# Designing a nanobody against a STAS/SEC14 domain-containing protein

The surface this nanobody covers is made of β-strands and the helices and loops around them, on a target known as a STAS/SEC14 domain-containing protein. Every structure and binding outcome here is computed, and none comes from an experiment.

Target sequence: MVVDIHADVGKNRIFIRIEGQVDNAQAKAVADAIIKEMDRLRPGFDVVSDLSNAEALGPESMAEFKRIVEAQRARKFGRAVRIVGRSPHTALQLARTSKEAQHEPHLAFSREEAERWLDGELP

Starting nanobody: QLQLVESGGGLVQAGGSMRLSCAASGSIRKSLMGWHRQAPGKQRELVAAIVIVEARYDDSVKGRFTISRDNTKNTVYLQMNSLKVEDTAVYYCARLNLGLGYALYWGQGTQVTVSS

In silico complex, binder last:
Amino acid sequence: MVVDIHADVGKNRIFIRIEGQVDNAQAKAVADAIIKEMDRLRPGFDVVSDLSNAEALGPESMAEFKRIVEAQRARKFGRAVRIVGRSPHTALQLARTSKEAQHEPHLAFSREEAERWLDGELP
Amino acid sequence: QLQLVESGGGLVQAGGSMRLSCAASGSIRKSLMGWHRQAPGKQRELVAAIVIVEARYDDSVKGRFTISRDNTKNTVYLQMNSLKVEDTAVYYCARLNLGLGYALYWGQGTQVTVSS
């Protein structure tokens, strides 16, 4: 499992990358880390999530995903972009999870596309 | 409910070109859009997908097909060049949720027939 969480205070943007499966024991710690990193940002911050190599979420991981979404809303996030992969199974999982959390971000195929869009360089 | 209507299909000689259009009844700006095809006796398969500007293609069509979108017209296009007999299929426009294989909304499909 790879987890990379970074707030860019200058751009008011958080980048989150998850690869592999987040098991139930790790889900709370990952959510806590993301929420703590969000505290470095101001209202209106962008969220860029790279889930292109992320695997299925179990019930506890889903609960923690929902907790992250609630924290984003409480901190008045601006725009959200999710980087998606080509895998049908992973894409199906993320679609179901996002709908259940009532969180439908803008999509991108790459971090470059996501950040260019957020920077106003794409339509 | 979002409605998708495909047009532009028909009969074409191998080596020819064809452009498919998909008109949406509402905004597709934030949507992952795609074209799928279903050949006789086969499963429906993703051919091309587009998000903002970046596109992804099945290897069998890469370099020959181009997906594009015009958000002001709520329209998605599939330009098909260098058509082969094996491209014969019903082509479906879809709004994809992150999940799929499976679309949230499908068009009715348009037949593309490539003759040798």
């Amino acid at each position: 499992m790879v987890v990379d969480i970074h707030a860019d205070v200058g751009k008011n943007r958080i980048f989150i990358r998850i690869e592999g499966q987040v098991d139930n024991a790790q889900a709370k710690a990952v959510a806590d880390a993301i929420i703590k990193e969000m505290d470095r940002l101001r209202p209106g911050f962008d969220v860029v999530s790279d889930l292109s190599n992320a695997e299925a979420l179990g019930p506890e991981s889903m609960a923690e995903f929902k907790r992250i979404v609630e924290a984003q809303r409480a901190r008045k996030f601006g725009r959200a972009v999710r980087i998606v992969g080509r895998s049908p199974h992973t894409a199906l999982q993320l679609a179901r999870t996002s709908k259940e959390a009532q969180h439908e971000p803008h999509l991108a195929f790459s971090r470059e596309e996501a950040e260019r869009w957020l920077d106003g360089e794409l339509p | 409910q979002l409605q998708l209507v495909e047009s532009g299909g028909g009969l074409v000689q191998a080596g020819g070109s064809m452009r498919l259009s998909c008109a949406a009844s509402g905004s597709i700006r934030k949507s992952l859009m795609g074209w799928h095809r279903q050949a006789p006796g086969k499963q429906r398969e993703l051919v091309a997908a587009i998000v903002i500007v970046e596109a992804r293609y099945d290897d069998s069509v890469k370099g020959r097909f181009t997906i594009s979108r015009d958000n002001t017209k709520n329209t998605v296009y599939l330009q098909m060049n260098s058509l082969k007999v094996e491209d014969t299929a019903v082509y479906y426009c879809a709004r994809l949720n992150l999940g799929l294989g499976y679309a949230l909304y499908w068009g009715q499909g348009t037949q593309v027939t490539v003759s040798s």

Residues are numbered sequentially along each chain, not by an antibody scheme. The designs form a ranked series of variants, each made from and compared with the parent sequence, meaning the best one so far.

## The binding loops CDR2 and CDR3

How does V51L with G99S look for binding?

Poor, as predicted binding deteriorates. The replacements enlarge a hydrophobic side chain in CDR2 and remove a flexible glycine from CDR3. Neither this design nor the starting nanobody is placed reliably on the target, so contacts cannot explain the difference.

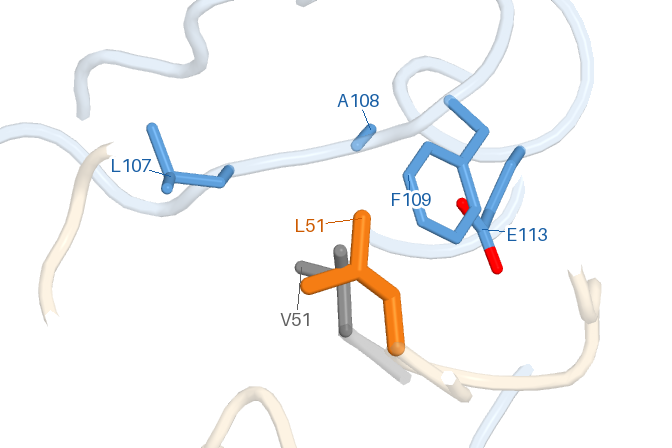
V51L near target Leu107, Ala108, Phe109 and Glu113, with the old side chain gray, the new one orange and the target's residues blue. Only one of the repeated predictions is pictured each time, with dashes for its possible hydrogen bonds; the description keeps to bonds found in a majority of the models.

Does E54Y with L98M sacrifice predicted binding strength?

Yes, some strength is expected to go. An aromatic ring replaces an acid in CDR2, and a flexible methionine replaces a branched leucine in CDR3. The binding geometry remains uncertain, leaving the cause open.

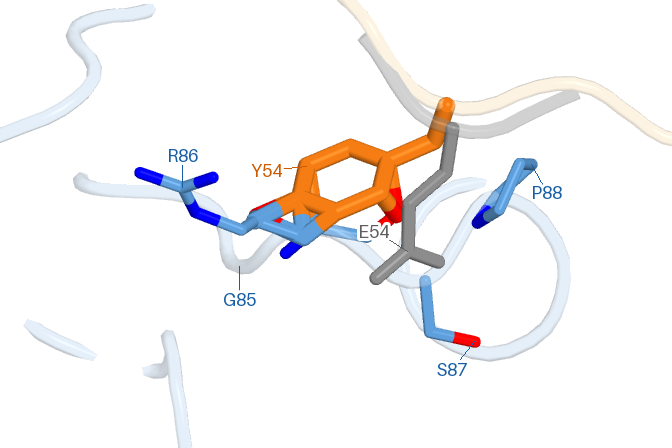
E54Y with target Gly85, Arg86, Ser87 and Pro88, the old binder laid onto the new pose.

Suppose V53A and E54S are present. Is the nanobody a poorer binder?

Yes, it is predicted to be poorer. Both CDR2 side chains shrink and a negative charge disappears, but again there is no dependable interface to interpret. The starting nanobody remains the parent sequence.

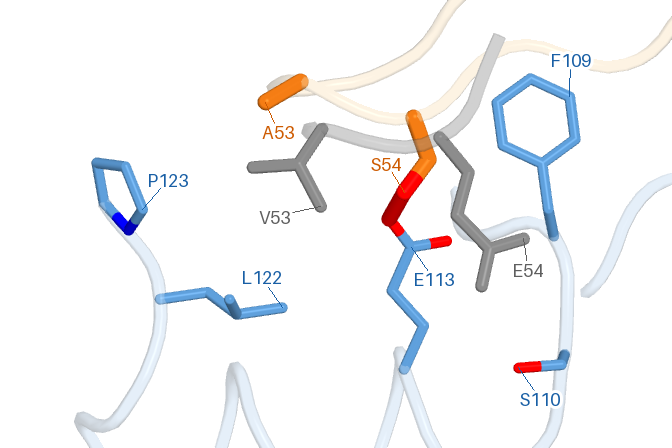
V53A and E54S beside target Phe109, Ser110, Glu113, Leu122 and Pro123.

Can you help me understand how L100K affects recognition of the target?

Predicted recognition improves, and L100K enters the parent sequence. The nanobody now takes a well-defined position, although its new Lys100 in CDR3 only grazes target Glu104. A lysine may tolerate solvent better than leucine or benefit from the nearby negative charge, but so faint a contact does not explain the gain.

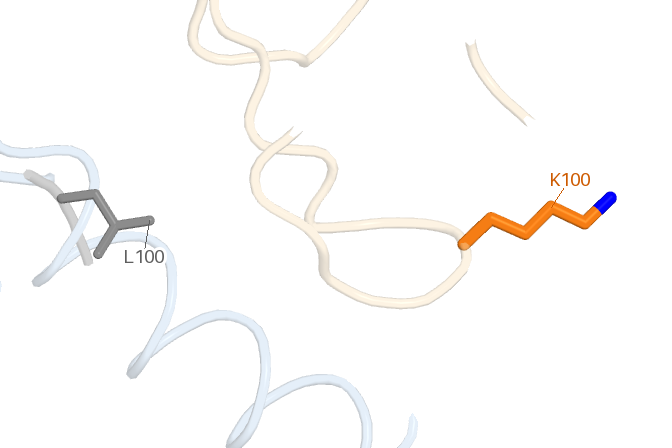
L100K with the old binder laid onto the new pose and no target residue close enough to draw.

## Binder position 102 and the CDR2 contact patch

Does K30T with Y102D make this a better binder?

No, the prediction is for a worse one. In CDR1, Thr30 rests against target His106 as Lys30 does. In CDR3, Tyr102 lies against target Leu92, Ala95 and Arg96, whereas Asp102 makes only a salt bridge to Arg96. Binder Leu46 and Tyr57 also lose their contacts with target Arg86, and binder Ala49 leaves target Phe109. A charge pair may be a poor substitute for the ring's broad packing, though the two replacements are not separated.

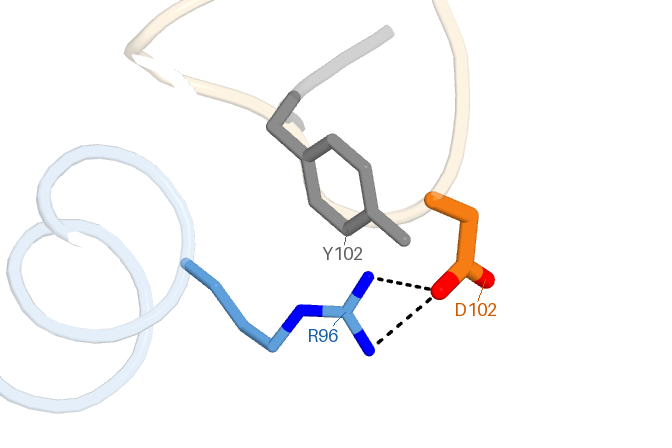
Y102D and target Arg96, with the old binder superimposed on the new pose.

What happens to binding when V53H is introduced?

Predicted binding decreases sharply. In the parent sequence, Val53 of CDR2 nestles against target Glu113 and Leu122, and its backbone donates a hydrogen bond to Glu113. With histidine, the nanobody has no reliable placement. The larger, more polar ring probably fits badly where the backbone must approach the target so closely.

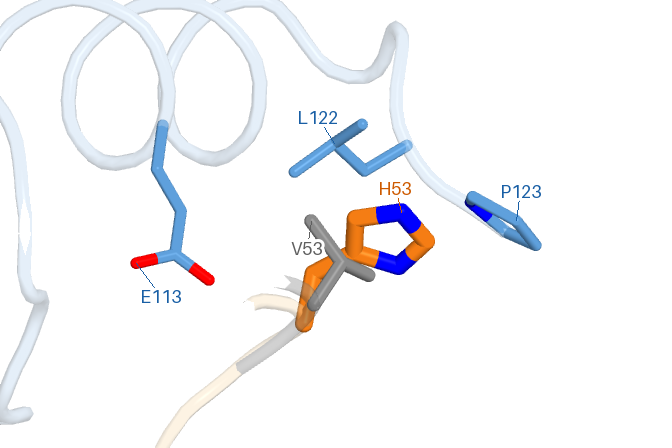
V53H next to target Glu113, Leu122 and Pro123.

How does Y102F look for binding?

Unfavorable, with modelled binding deteriorating. Binder Phe102 keeps tyrosine's contacts with target Leu92 and Ala95 but loses Arg96. Packing also disappears between binder Ala49 and target Phe109, and between binder Leu104 and target Pro88. Only a hydroxyl is removed, which suggests that the ring's polar tip helps seat CDR3.

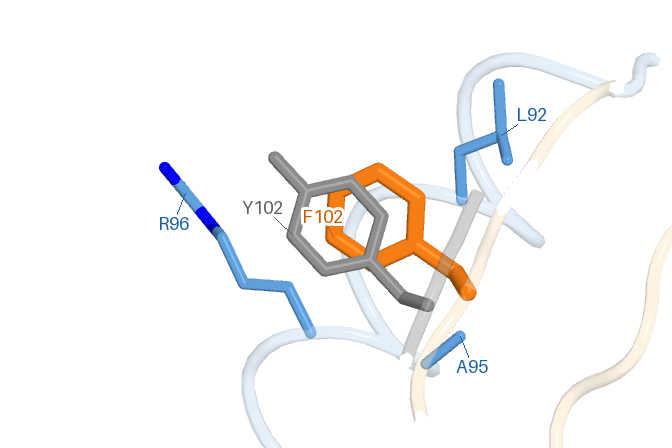
Y102F alongside target Leu92, Ala95 and Arg96.

Does E54K with R56W sacrifice predicted binding strength?

Yes, the computed loss is large. Binder Glu54 touches target Phe109 and Glu113, hydrogen-bonds to Ser110 and bonds through its backbone to Glu113, despite their like charges. Its CDR2 neighbor Arg56 lies against target Arg86 and Phe109. The new design has no trustworthy pose. Lysine might seem a natural partner for Glu113, but losing the Ser110 bond or adding a bulky tryptophan could outweigh any attraction.

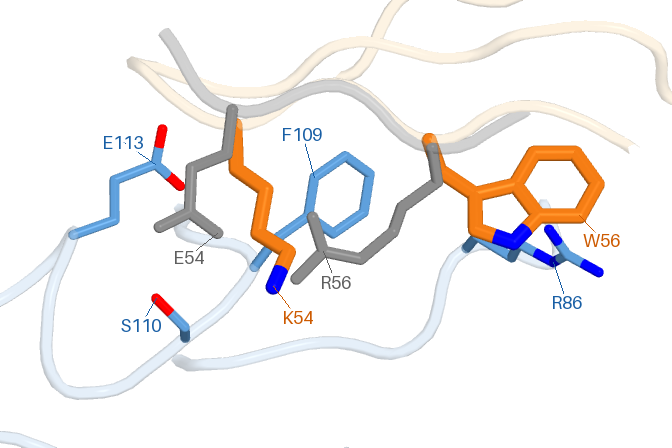
E54K and R56W laid onto the earlier design's pose, with target Arg86, Phe109, Ser110 and Glu113.

Suppose the nanobody carries E54T and L98W. Does it become a poorer binder?

Yes, a far poorer one in the prediction. Threonine shortens the side chain with which binder Glu54 reaches target Ser110, while tryptophan adds bulk where binder Leu98 meets target Ala95 and Leu107. The nanobody no longer docks convincingly, and either replacement could be responsible.

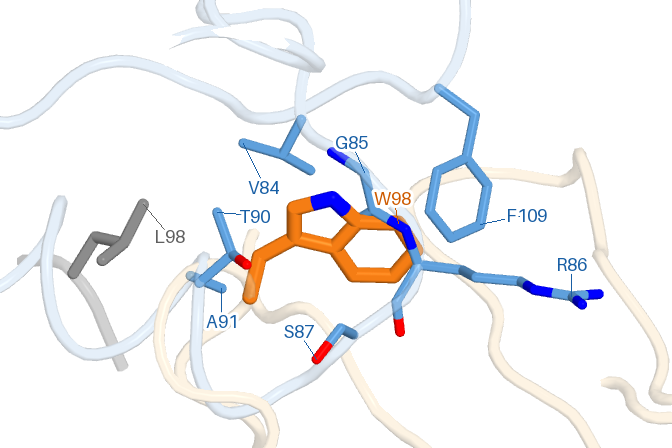
L98W laid onto the earlier design's pose, among target residues including Val84, Arg86, Ala91 and Phe109.

What effect do G99R and Y102V have on recognition of the target?

Predicted recognition suffers badly. In the parent sequence, Gly99 just brushes target Glu104 and Tyr102 covers target Leu92, Ala95 and Arg96. With both replaced, the pose is uncertain. Valine probably cannot span the same surface, and arginine may crowd or stiffen CDR3, but their separate effects are unknown.

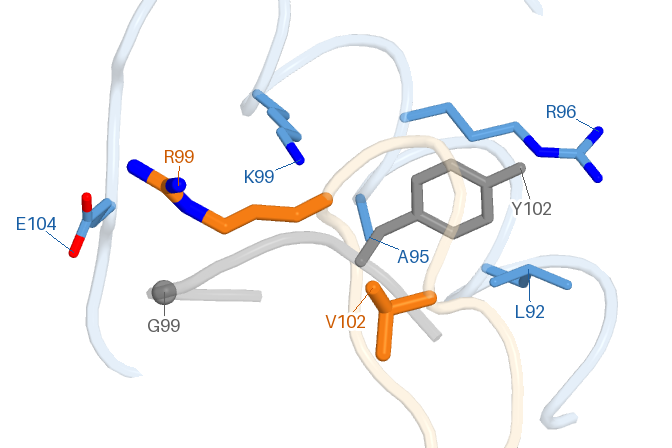
G99R and Y102V laid onto the earlier design's pose, with target Leu92, Ala95, Arg96, Lys99 and Glu104.

Do R56I and Y102G make the nanobody a better binder?

No, it is expected to be much worse. The design removes binder Arg56, which leans on target Arg86 and Phe109, along with the entire Tyr102 side chain beside target Leu92, Ala95 and Arg96. No credible placement remains, plausibly because CDR2 and CDR3 lose support together.

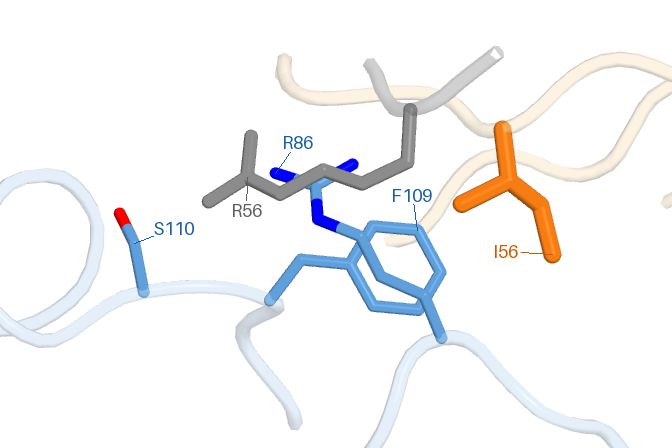
R56I near target Arg86, Phe109 and Ser110.

If Y102N is introduced, what happens to binding?

Computed binding falls steeply. Tyrosine's packing against target Leu92, Ala95 and Arg96 gives way to an interface too uncertain to read. Phenylalanine at binder position 102 does less harm than asparagine, so the ring appears to supply something that a small polar group cannot. The parent sequence still carries only L100K.

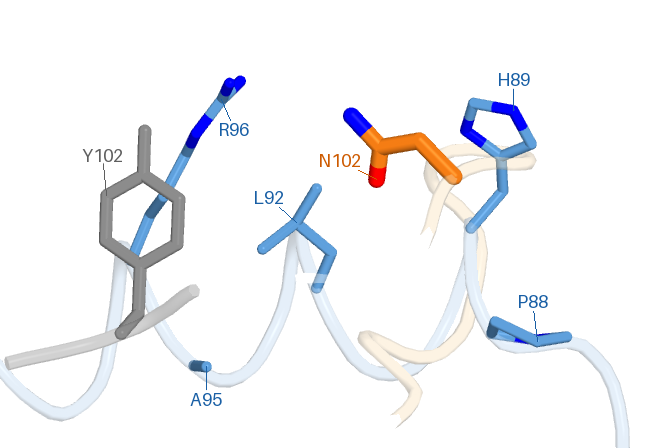
Y102N laid onto the earlier design's pose, with target Pro88, His89, Leu92, Ala95 and Arg96.

## Around the target strand from His106 to Ala108

How does V51A with L98A look for binding?

Promising: predicted binding improves, and both replacements join the parent sequence. The pose shifts. Binder Ala51 keeps valine's contacts with target Ala108 and Phe109 but gives up Leu107. Binder position 98 leaves target Ala95 and Leu107 and now only skims Gly85, Ser87, Pro88 and Ala91.

CDR1 gains contacts, with Arg29 hydrogen-bonding to target His106, Lys30 bonding to the backbone of target Glu104, and Leu32 settling against target Leu107. Meanwhile, binder Leu46, Ala49 and Ile52 lose their packing against target Arg86, Phe109 and Leu122, respectively. Smaller side chains may let the nanobody sit better along the strand, though neither alanine can be credited alone.

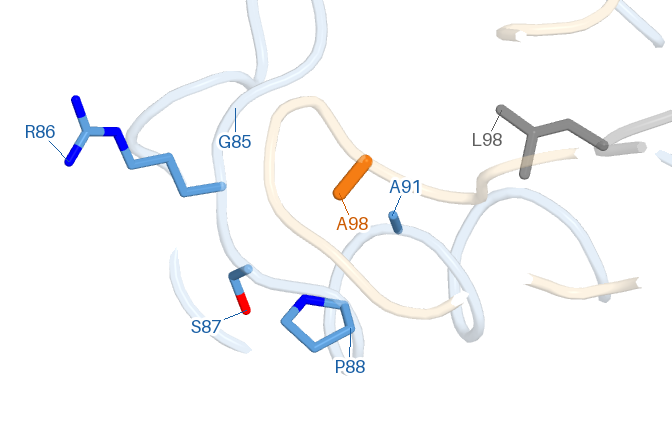
L98A with target Gly85, Arg86, Ser87, Pro88 and Ala91, the old binder laid onto the new pose.

Is predicted binding strength sacrificed by K30Y with A51Y?

Yes, a great deal of it is expected to go. Binder Lys30 bonds to the backbone of target Glu104 and touches His106, while binder Ala51 sits against target Ala108 and Phe109. With two tyrosines, the nanobody cannot be placed reliably. Crowding at position 51 and loss of the lysine's hydrogen bond are both plausible causes.

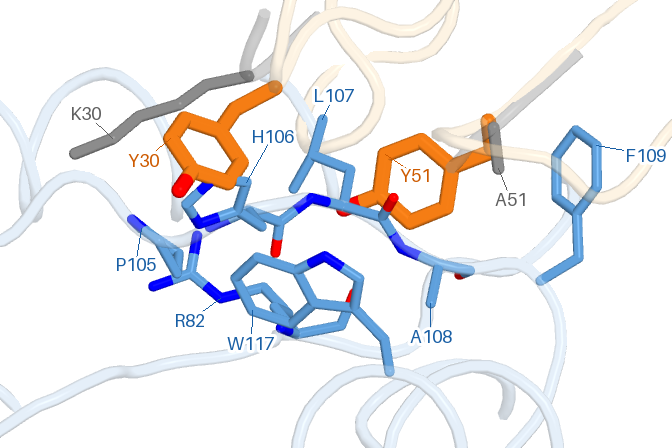
K30Y and A51Y laid onto the earlier design's pose, with target Arg82, Pro105 through Phe109, and Trp117.

Suppose K30R and G99M are present. Is this a poorer binder?

No, it is predicted to be about as good, and the parent sequence stays as it is. Binder Arg30 retains lysine's contacts, adding packing against target Glu104 and a backbone-to-backbone hydrogen bond with target Leu107. Binder Met99 keeps glycine's backbone bond with target Gly85 and also reaches Phe109. These extra contacts bring no clear predicted benefit.

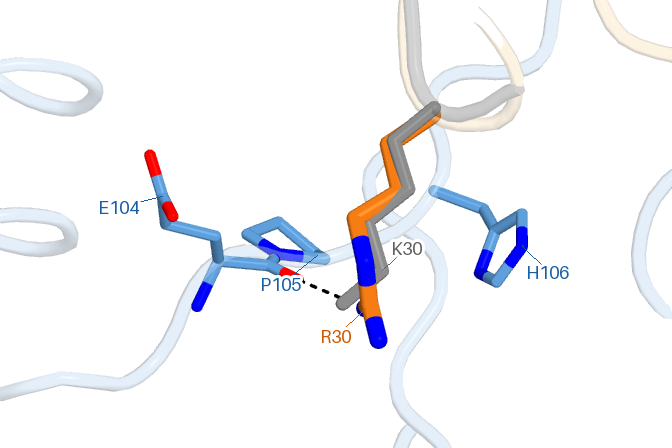
K30R beside target Glu104, Pro105 and His106.

## CDR3 and the surrounding target helices and loops

Could you explain how N97V affects recognition of the target?

Modelled recognition looks essentially the same, so the replacement is not carried forward. Binder Asn97 touches target Leu92, whereas Val97 meets target Glu104 in a shifted pose. Binder Lys30 and Leu46 gain packing against target Pro105 and Pro88, respectively, and binder Arg56 bonds to the backbone of target Arg86. In exchange, binder Arg29 loses its bond to target His106, and binder Glu54 leaves target Phe109. The gains and losses seem to cancel.

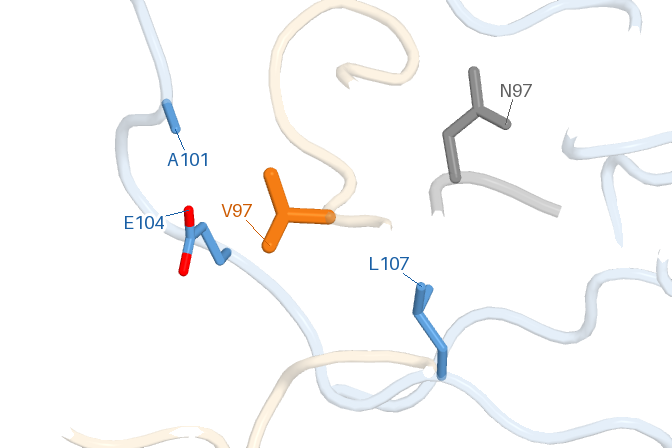
N97V with target Ala101, Glu104 and Leu107, the old binder superimposed on the new pose.

Does A51Y with A98L make a better binder?

No, the prediction is far worse. In the parent sequence, Ala51 fits against target Ala108 and Phe109, and Ala98 lightly touches the region around target Pro88. Enlarging both leaves no dependable pose. Leu98 is compatible with a defined interface in earlier designs, and both designs containing Tyr51 fare very badly, so suspicion falls on the tyrosine, although it is never tested alone.

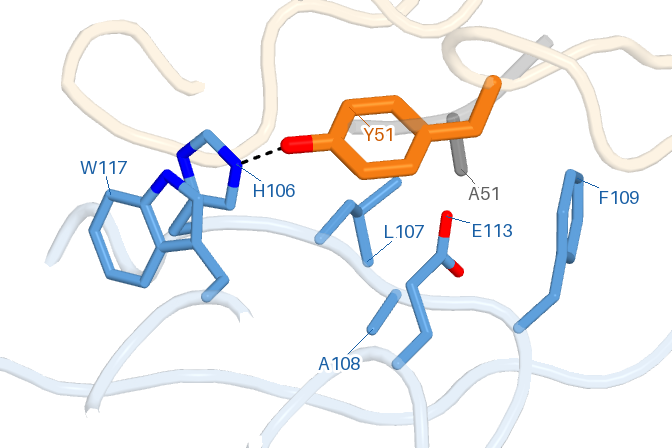
A51Y among target His106, Leu107, Ala108, Phe109, Glu113 and Trp117.

What happens to binding when K100L and A103S are introduced?

Predicted binding increases, and both replacements are kept. Binder Lys100 rests against target Arg86, but the pose shifts and Leu100 lies against target Phe65, Lys66, Val69 and Glu100. Binder Ser103 just grazes target Ala95, whereas Ala103 has no steady contact. Elsewhere in CDR3, Leu96 gains target Leu107, Ala98 gains target Pro105, and the Gly99 backbone hydrogen-bonds to target Arg82. Binder Arg29 loses its bond to target His106.

Leucine suits the hydrophobic Phe65 and Val69, yet this replacement undoes L100K, which is favorable in the starting nanobody. The alanines at binder positions 51 and 98 may be what allows leucine to reach this patch, and Ser103 may also contribute.

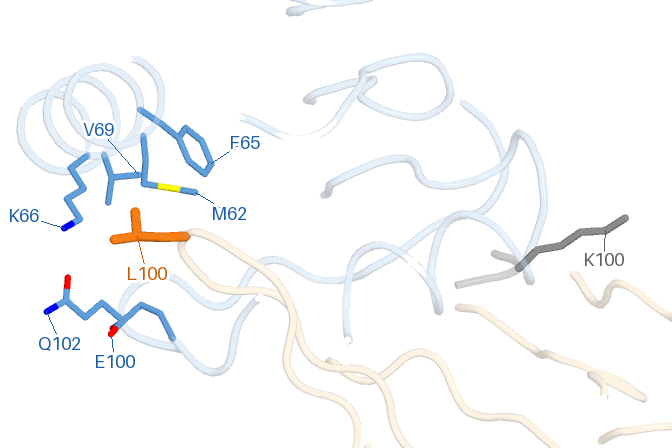
K100L with target Met62, Phe65, Lys66, Val69, Glu100 and Gln102, the old binder laid onto the new pose.

## The whole interface

Which design ranks highest?

The one that differs from the start by V51A, L98A and A103S. It ranks far above the starting nanobody, and its interface is predicted with confidence.

Its sequence: QLQLVESGGGLVQAGGSMRLSCAASGSIRKSLMGWHRQAPGKQRELVAAIAIVEARYDDSVKGRFTISRDNTKNTVYLQMNSLKVEDTAVYYCARLNAGLGYSLYWGQGTQVTVSS

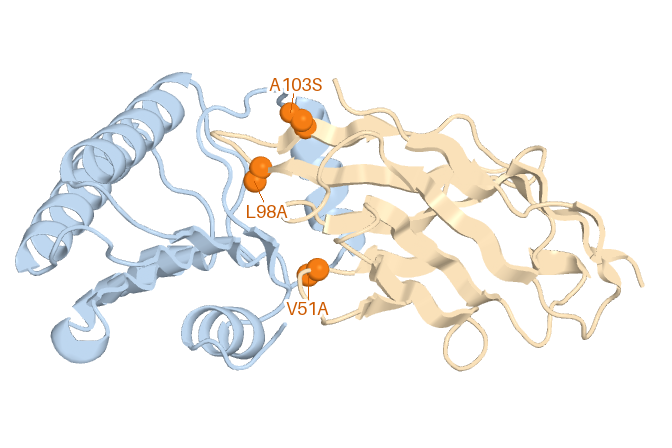
The whole final complex, with the target pale blue, the binder pale orange and the side chains that differ from the start as orange spheres.

What does this target want from a binder?

The predictions favor a close fit along target His106 to Phe109 and nearby Glu113. Binder Ile52 pairs its backbone with target Leu107, and the backbone of binder positions 52 to 54 bonds to Glu113. The favored side chains are a small one at 51, a compact hydrophobic one at 53, glutamate at 54 to reach target Ser110, and arginine at 56 against target Phe109. At binder position 30, a long hydrogen-bond donor, lysine or arginine, reaches the backbone of target Glu104. Several of these preferences rest on paired replacements.

In CDR3, the predictions favor a small residue at 98, leucine at 100 when it can reach target Phe65 and Val69, and tyrosine at 102. That tyrosine is tested only in an earlier pose and finally lies against target Arg82, Val84, Leu94 and Ala95, while binder Leu96 and Leu104 cover target Leu92. The predictions argue against bulky rings at binder positions 51 and 53, against losing the ring or hydroxyl of Tyr102, and against trading established packing for a hoped-for charge pair.